Mutating a nanobody against a YCII-related domain

The starting design was a 124-residue nanobody set against a YCII-related domain-containing protein from Mucilaginibacter. All structures and binding effects here were computed, and experiments might show otherwise.

Target: MTKYIILVREPDGRADRPTEEQQSTHRANWNKWFEKHGPTGNFLGGSALSLNGKIIKGPDAEVIDGIHKVGAEIVGGYLLIQAENMDKAVEMAREIPVFEVDGYLEVRELQVTG

Starting nanobody: QVQLQESGGGLVQPGGSLRLSCAASGRTYKFLIDGWFRQAPGKGREFVASISYSDGSTDYTDSVKGRFTISRDNAKNTMYLQMNNLKPEDTATYYCARGWAFFSRRLDKDANHWGQGTQVTVSS

Folding the sequences together gives this model.
Amino acid sequence: MTKYIILVREPDGRADRPTEEQQSTHRANWNKWFEKHGPTGNFLGGSALSLNGKIIKGPDAEVIDGIHKVGAEIVGGYLLIQAENMDKAVEMAREIPVFEVDGYLEVRELQVTG
Amino acid sequence: QVQLQESGGGLVQPGGSLRLSCAASGRTYKFLIDGWFRQAPGKGREFVASISYSDGSTDYTDSVKGRFTISRDNAKNTMYLQMNNLKPEDTATYYCARGWAFFSRRLDKDANHWGQGTQVTVSS
Repeated sequence: MTKYIILVREPDGRADRPTEEQQSTHRANWNKWFEKHGPTGNFLGGSALSLNGKIIKGPDAEVIDGIHKVGAEIVGGYLLIQAENMDKAVEMAREIPVFEVDGYLEVRELQVTG
Repeated sequence: QVQLQESGGGLVQPGGSLRLSCAASGRTYKFLIDGWFRQAPGKGREFVASISYSDGSTDYTDSVKGRFTISRDNAKNTMYLQMNNLKPEDTATYYCARGWAFFSRRLDKDANHWGQGTQVTVSS
């Protein structure tokens, strides 16, 4: 089994605030994913991320308030998974309901597996 | 398939105590979160308390802090809610629920699995 990170990339502060029904449907679709993959042991951990963060950069390790953005895009969450290979990791990731919130996923293999 | 079964409800005088139990079937995983919701007549379902499987952390709605204690017996796959110093405002149907700790540290009202409910009535 190889380990992968899934980065959930989405717009910051989406222009349309979701209704309570849209939020409930979105969470229910995520819950289907957890119900399927949690018992297998192939979901290793993860979390949605808040907007509370710091950036540390430069040779003096300067601390800047806020999170990294590319335009309006942020990393909204992450998942750690294991799968036999990248094709299988992508199969798990394709089931994540990211497209209903105008997001996308980046699946990356971990260099350290142990 | 997970099944949840509450017990321990009943009629109690103000200031009294009850202990609710939620027996669960099925396997547990580190990313589960279990908890209690309640629904009073004419009101929506309200979060009461939750406990995380990952680190045992707990959360409570403000109105029950210091009076209610959530706990878990992993050997019995059973969660408990110890309710002390009960008030008439605590009268409700109490539901245990199970979900996944991903979007917040508090159990979401859209949890995957729910019990059938147990009635708690606090009356003089």

Numbering ran sequentially along each chain, not by an antibody scheme. The binder sat mainly on its CDR3 loop. Its F102 lay between a target helix (W30, F34) and strands (G46, S47, A48, L79), with a backbone-to-backbone hydrogen bond to A48. Binder W100 rested on target F34 and G38, and binder F103 on target R27 and W30. Binder D108 formed a salt bridge with target R27, while binder D110, N112 and H113 made hydrogen bonds along target S24, N31 and E35. From CDR1, Y29 met target P39, and F31 covered target F43, L44 and G45.

Each round mutated the working design, meaning the best binder so far.

1. With F102D, D108W and K109T, the binder was predicted to hold far more loosely than the starting design. No reliable pose emerged. The mutations put a charge into a hydrophobic site and removed the salt-bridge partner of target R27. Either could have been costly, but their effects were not separated.

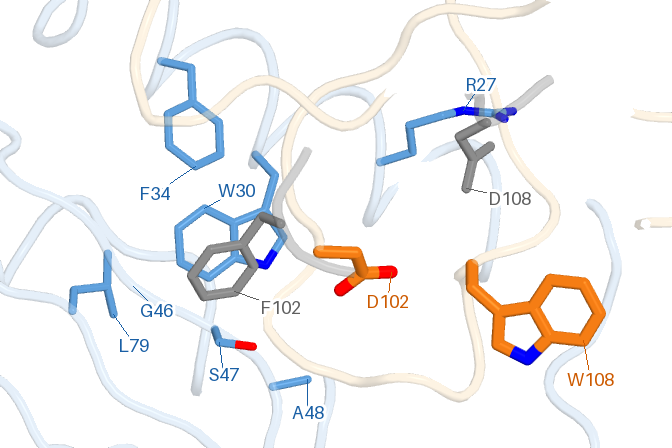
F102D and D108W near target R27, W30, F34 and L79, with old side chains gray, new ones orange and target residues blue. In every panel, a dashed line is a polar contact in that particular model; the description keeps to bonds found in a majority of the models.

2. It would seem that D110S left predicted affinity about where it was. Serine gave up the hydrogen bond to target S24, kept the backbone bond to target N31 and leaned on target R27 and A28. The exchange apparently broke even and was not kept.

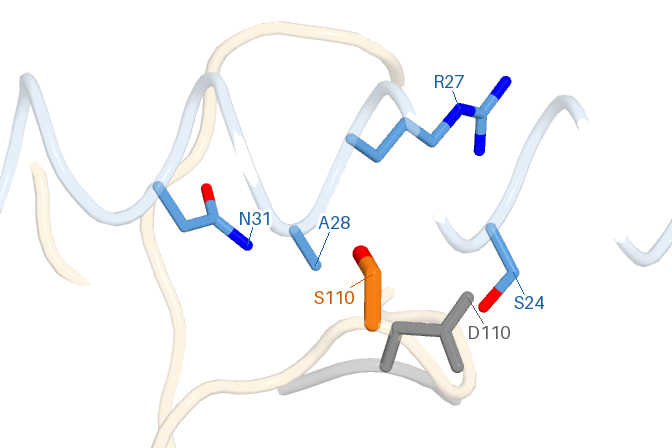
D110S beside target S24, R27, A28 and N31.

3. For D110N, computed affinity was higher than the working design's, and the mutation was carried forward. Asparagine preserved the bonds to target S24 and N31, added one to the S24 backbone and touched target A28. Unlike aspartate, an amide can donate a hydrogen bond to a backbone carbonyl, which may explain the gain.

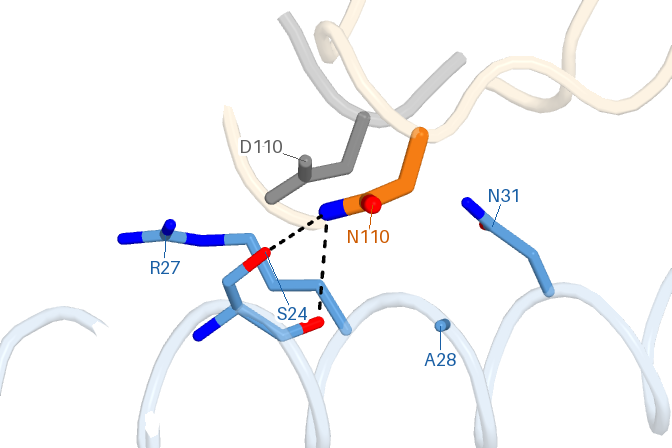
D110N beside target S24, R27, A28 and N31.

4. A111N in the binder weakened predicted binding. Alanine had only grazed target N31, and asparagine made a backbone hydrogen bond to it. However, binder W100 lost its bond to target E35, and binder N110 its bond to the target S24 backbone, suggesting that the larger residue displaced the loop.

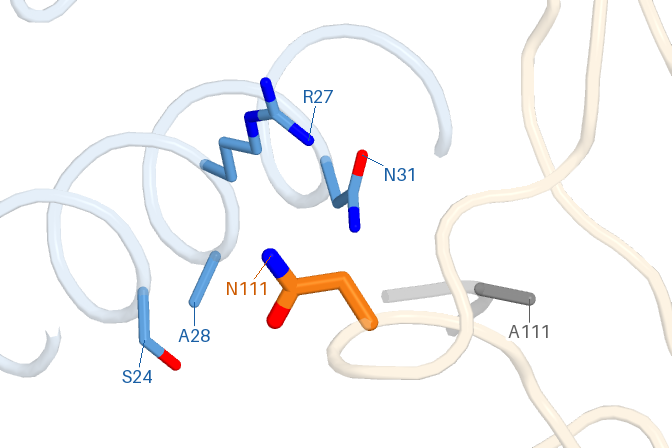
A111N near target S24, R27, A28 and N31, with the old binder laid onto the new pose.

5. A111V rendered the modelled binder far less sticky toward the target. The complex could not be placed with confidence. Since both larger replacements fared worse, this position probably needed a small side chain.

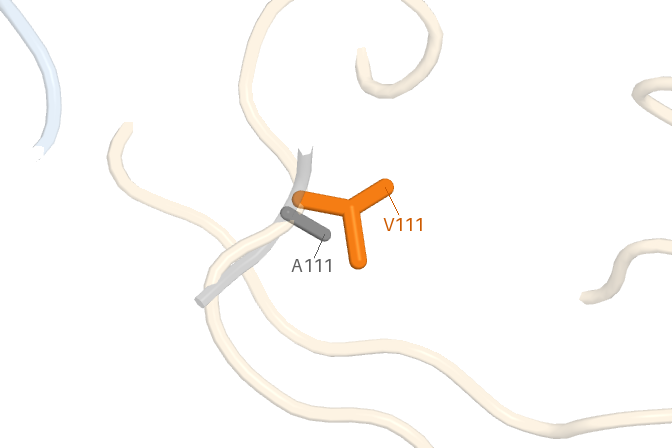
A111V laid onto the earlier pose, with no target residue close enough to draw.

6. With Y29P, W100R and F102L, binding was expected to be far looser than in the working design. No dependable pose was found. Aromatic rings that had covered target P39, F34 and W30 disappeared together, so no single mutation could be blamed.

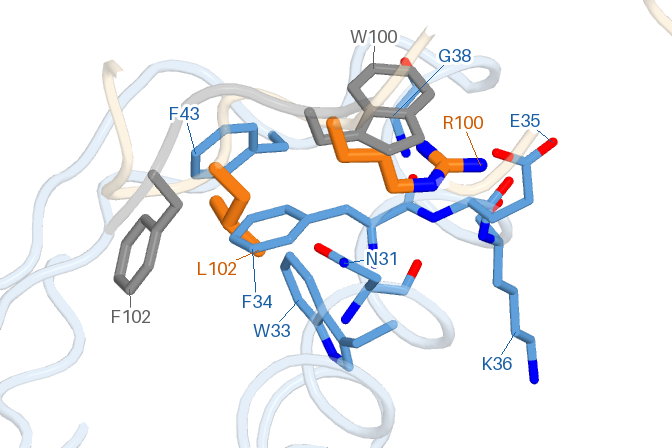
F102L and W100R laid onto the earlier pose, near target N31, F34, E35 and F43.

7. W100L appeared to leave predicted affinity far lower. Tryptophan had spanned target F34, E35, G38 and P39 and hydrogen-bonded to E35. Leucine gave no settled pose, plausibly because it offered neither a broad flat face nor a side-chain hydrogen-bond donor.

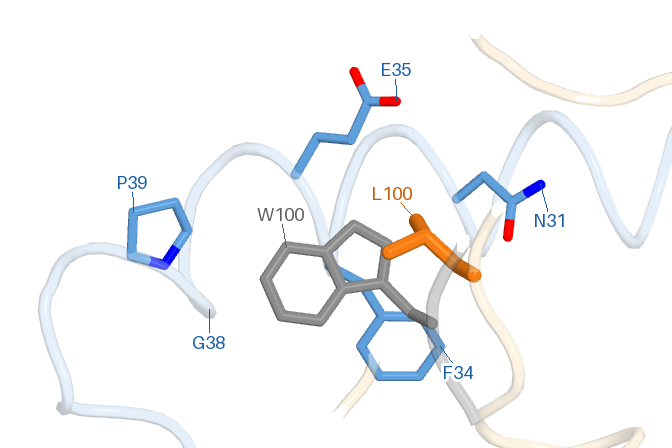
W100L beside target F34, E35, G38 and P39.

8. For F31I, computed affinity fell below the working design's. Isoleucine kept contact with target F43 and reached F34, but left the target strand at L44 and G45. Binder W100 and N110 also lost hydrogen bonds. The shorter, branched side chain may have fitted the strand poorly.

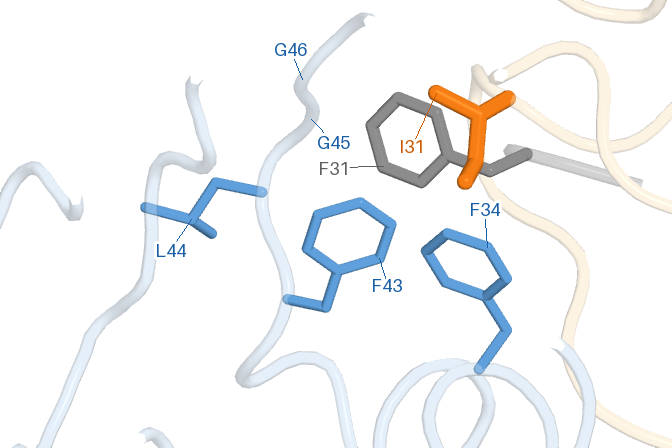
F31I beside target F34, F43, L44 and G45.

9. Y29W, F103Q and N110L together greatly weakened predicted binding. No trustworthy pose remained. The set enlarged the ring beside target P39, removed the one against target R27 and W30, and took away the amide bonded to target S24. Each mutation's share was unknown.

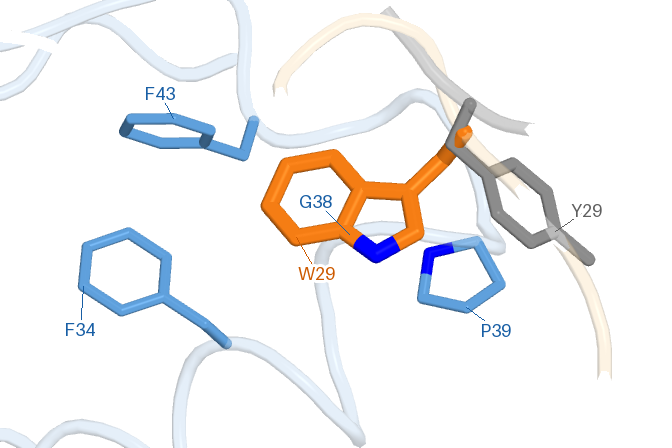
Y29W beside target F34, G38, P39 and F43.

10. F31Q made the binder stickier in the prediction and joined the working design. Glutamine stayed against target F43 and G45, though not L44, and binder N110 gained packing against target S24. These contacts did not clearly explain the gain, but a flexible polar side chain may have suited the strand's backbone better than phenylalanine or isoleucine.

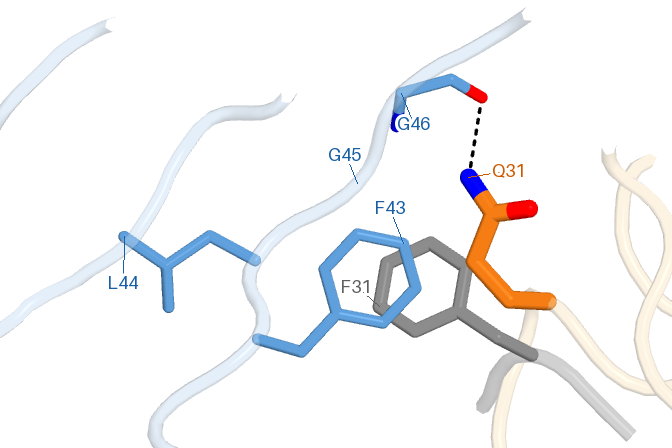
F31Q beside target F43, L44, G45 and G46.

11. With R27D in its CDR1, the binder was predicted to be on par with the working design. Neither residue made steady contact with the target, which probably explained why reversing the charge mattered so little. Arginine stayed.

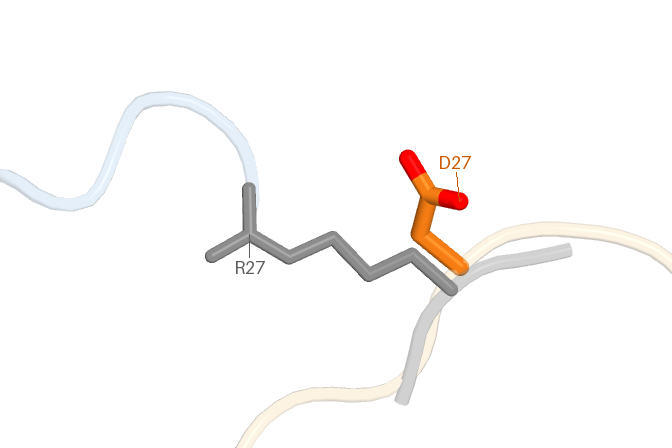
Binder mutation R27D, with no target residue close enough to draw.

12. It would seem that A101S, F103Y and N110L left computed affinity far lower. The pose became uncertain. Binder A101 had only brushed target G46, whereas tyrosine added a hydroxyl to a ring that had lain against target R27 and W30. As in round 9, leucine removed the amide bonded to target S24, making it a suspect, though never tested alone.

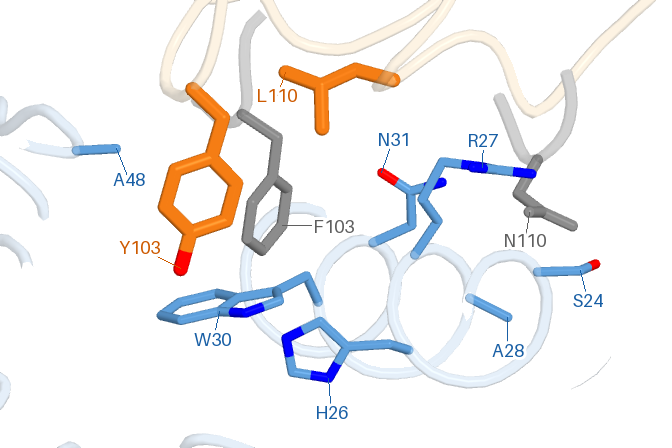
F103Y and N110L near target S24, R27, W30 and N31.

13. For F102S, predicted affinity was far below the working design's. No convincing pose was found. Serine could in principle still pair its backbone with target A48, so the loss pointed to the missing ring, which had filled the space among target W30, F34 and L79.

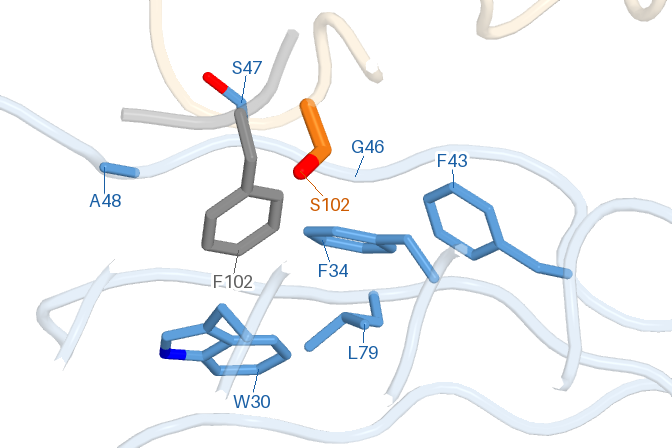
F102S among target W30, F34, A48 and L79.

14. S104D left modelled binding essentially as it was. Serine had no steady contact, and aspartate gained a salt bridge with target R27. That arginine already paired with binder D108, so another acid may have added little beyond the cost of shedding water. The mutation was not kept.

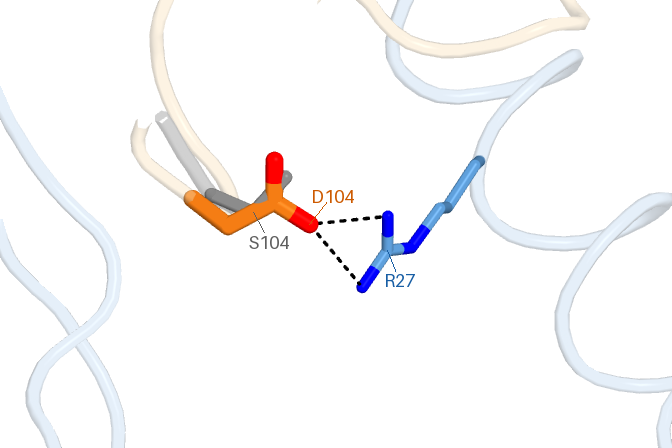
S104D beside target R27.

15. S104A, D108L and H113R rendered the binder far less sticky in the model. Position 104 stayed out of contact. Arginine replaced histidine's hydrogen bond to target E35 with a salt bridge, while leucine lost both the salt bridge and the packing with target R27. That loss was a plausible cause, but it was not isolated.

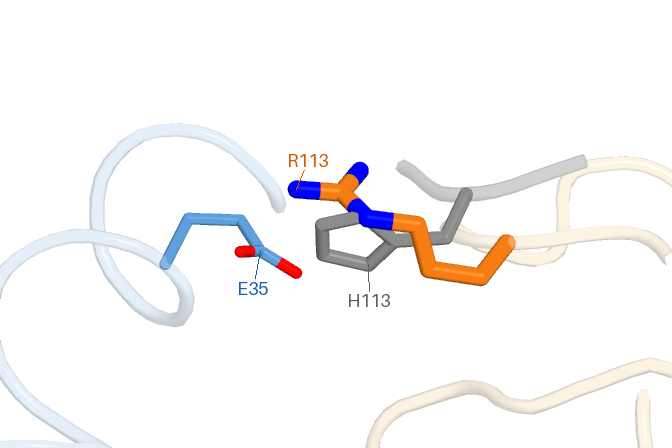
H113R beside target E35.

16. With S52R, Y53I and N112P, the binder was predicted to hold more tightly, and all three entered the working design. The CDR2 positions, 52 and 53, made no steady contact before or after. Proline lay against target N31 as well as E35, and binder F103 reached target F34. Proline may have stiffened CDR3 in a useful shape, although credit belonged to the set.

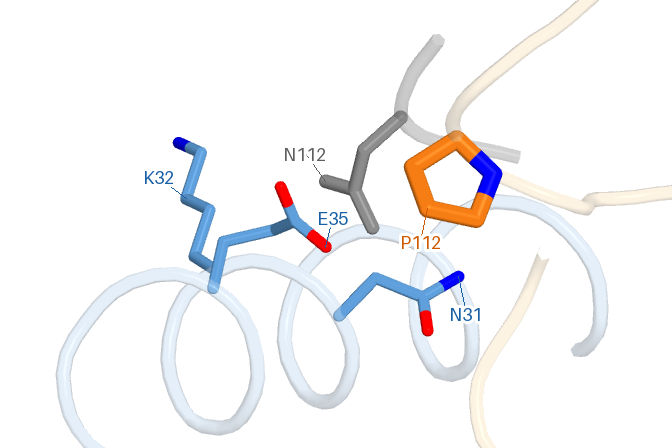
N112P beside target N31, K32 and E35.

17. F102V appeared to leave predicted affinity lower. Valine kept the backbone bond to target A48 and touched target F34, F43 and G46, but no longer reached W30 or L79. A small hydrophobic residue seemingly held the loop in place without filling the site.

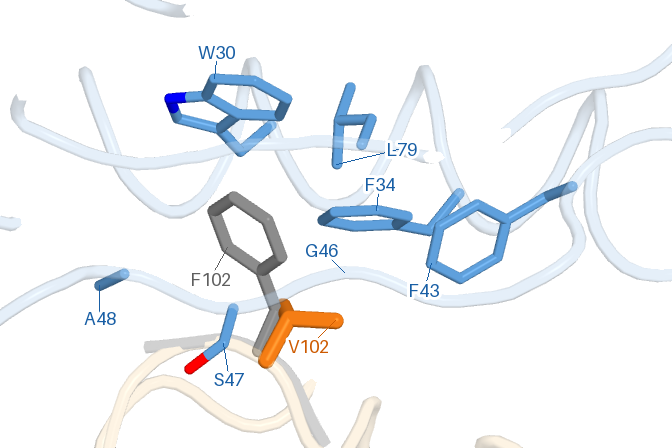
F102V among target W30, F34, F43, A48 and L79.

18. For Y29F, W100Y and P112S together, computed affinity was lower than the working design's. Phenylalanine kept target P39 and added G38. Tyrosine gained target N31 but lost G38, P39 and the hydrogen bond to E35, while serine also let go of target E35. New CDR1 contacts apparently did not compensate, though the individual effects were unresolved.

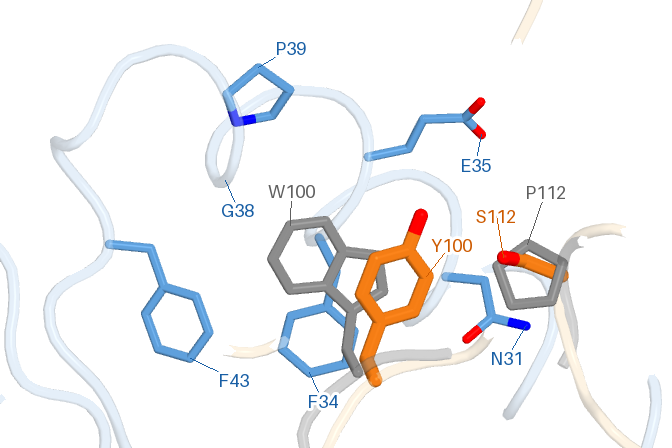
W100Y and P112S near target N31, F34, E35 and P39.

19. Q31H, F102H and F103E greatly weakened predicted binding. No reliable pose survived. Binder Q31 had by then been hydrogen-bonding to the backbone of target F43 and L44, and both phenylalanines had pressed against target W30 and F34. Polar or charged replacements probably suited that aromatic patch poorly, but none was tested alone.

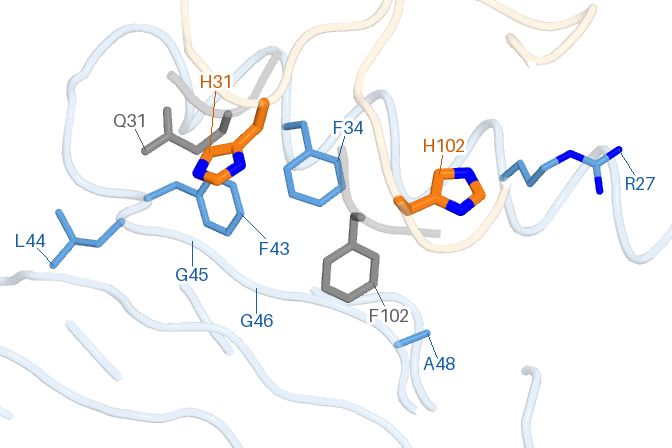
F102H and Q31H near target F34, F43, L44 and A48.

The best design overall came from round 16 and carried F31Q, S52R, Y53I, D110N and N112P. It was predicted to bind far better than the start, with a confidently modelled interface.

Final nanobody: QVQLQESGGGLVQPGGSLRLSCAASGRTYKQLIDGWFRQAPGKGREFVASIRISDGSTDYTDSVKGRFTISRDNAKNTMYLQMNNLKPEDTATYYCARGWAFFSRRLDKNAPHWGQGTQVTVSS

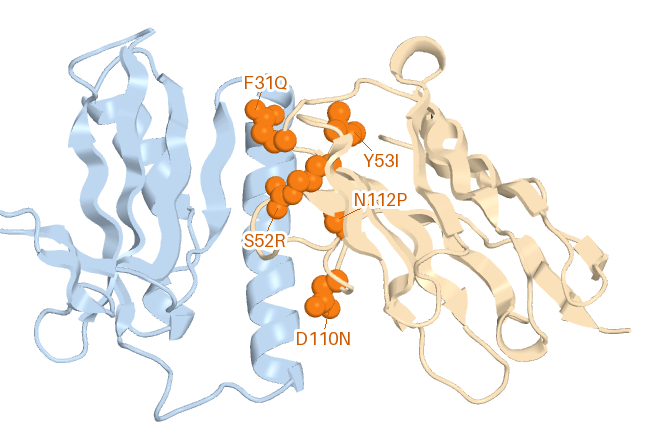
The final complex, with the target pale blue, the binder pale orange and side chains that differ from the start as orange spheres.

The predictions favored an aromatic core in CDR3: F102 between the target's helix and strands, its backbone paired with target A48, and W100 across target F34, E35, G38 and P39. Binder F103 against target W30 and the acidic D108 against target R27 also seemed worth keeping, although that evidence came only from combined mutations.

Around the core, they favored neutral amides, with binder N110 at target S24 and binder Q31 at target F43 and L44, along with a small A111 and possibly P112 in the binder's loop. The changes to avoid were smaller or charged residues in the aromatic core and added bulk at binder position 111. An extra salt bridge alone brought no predicted gain.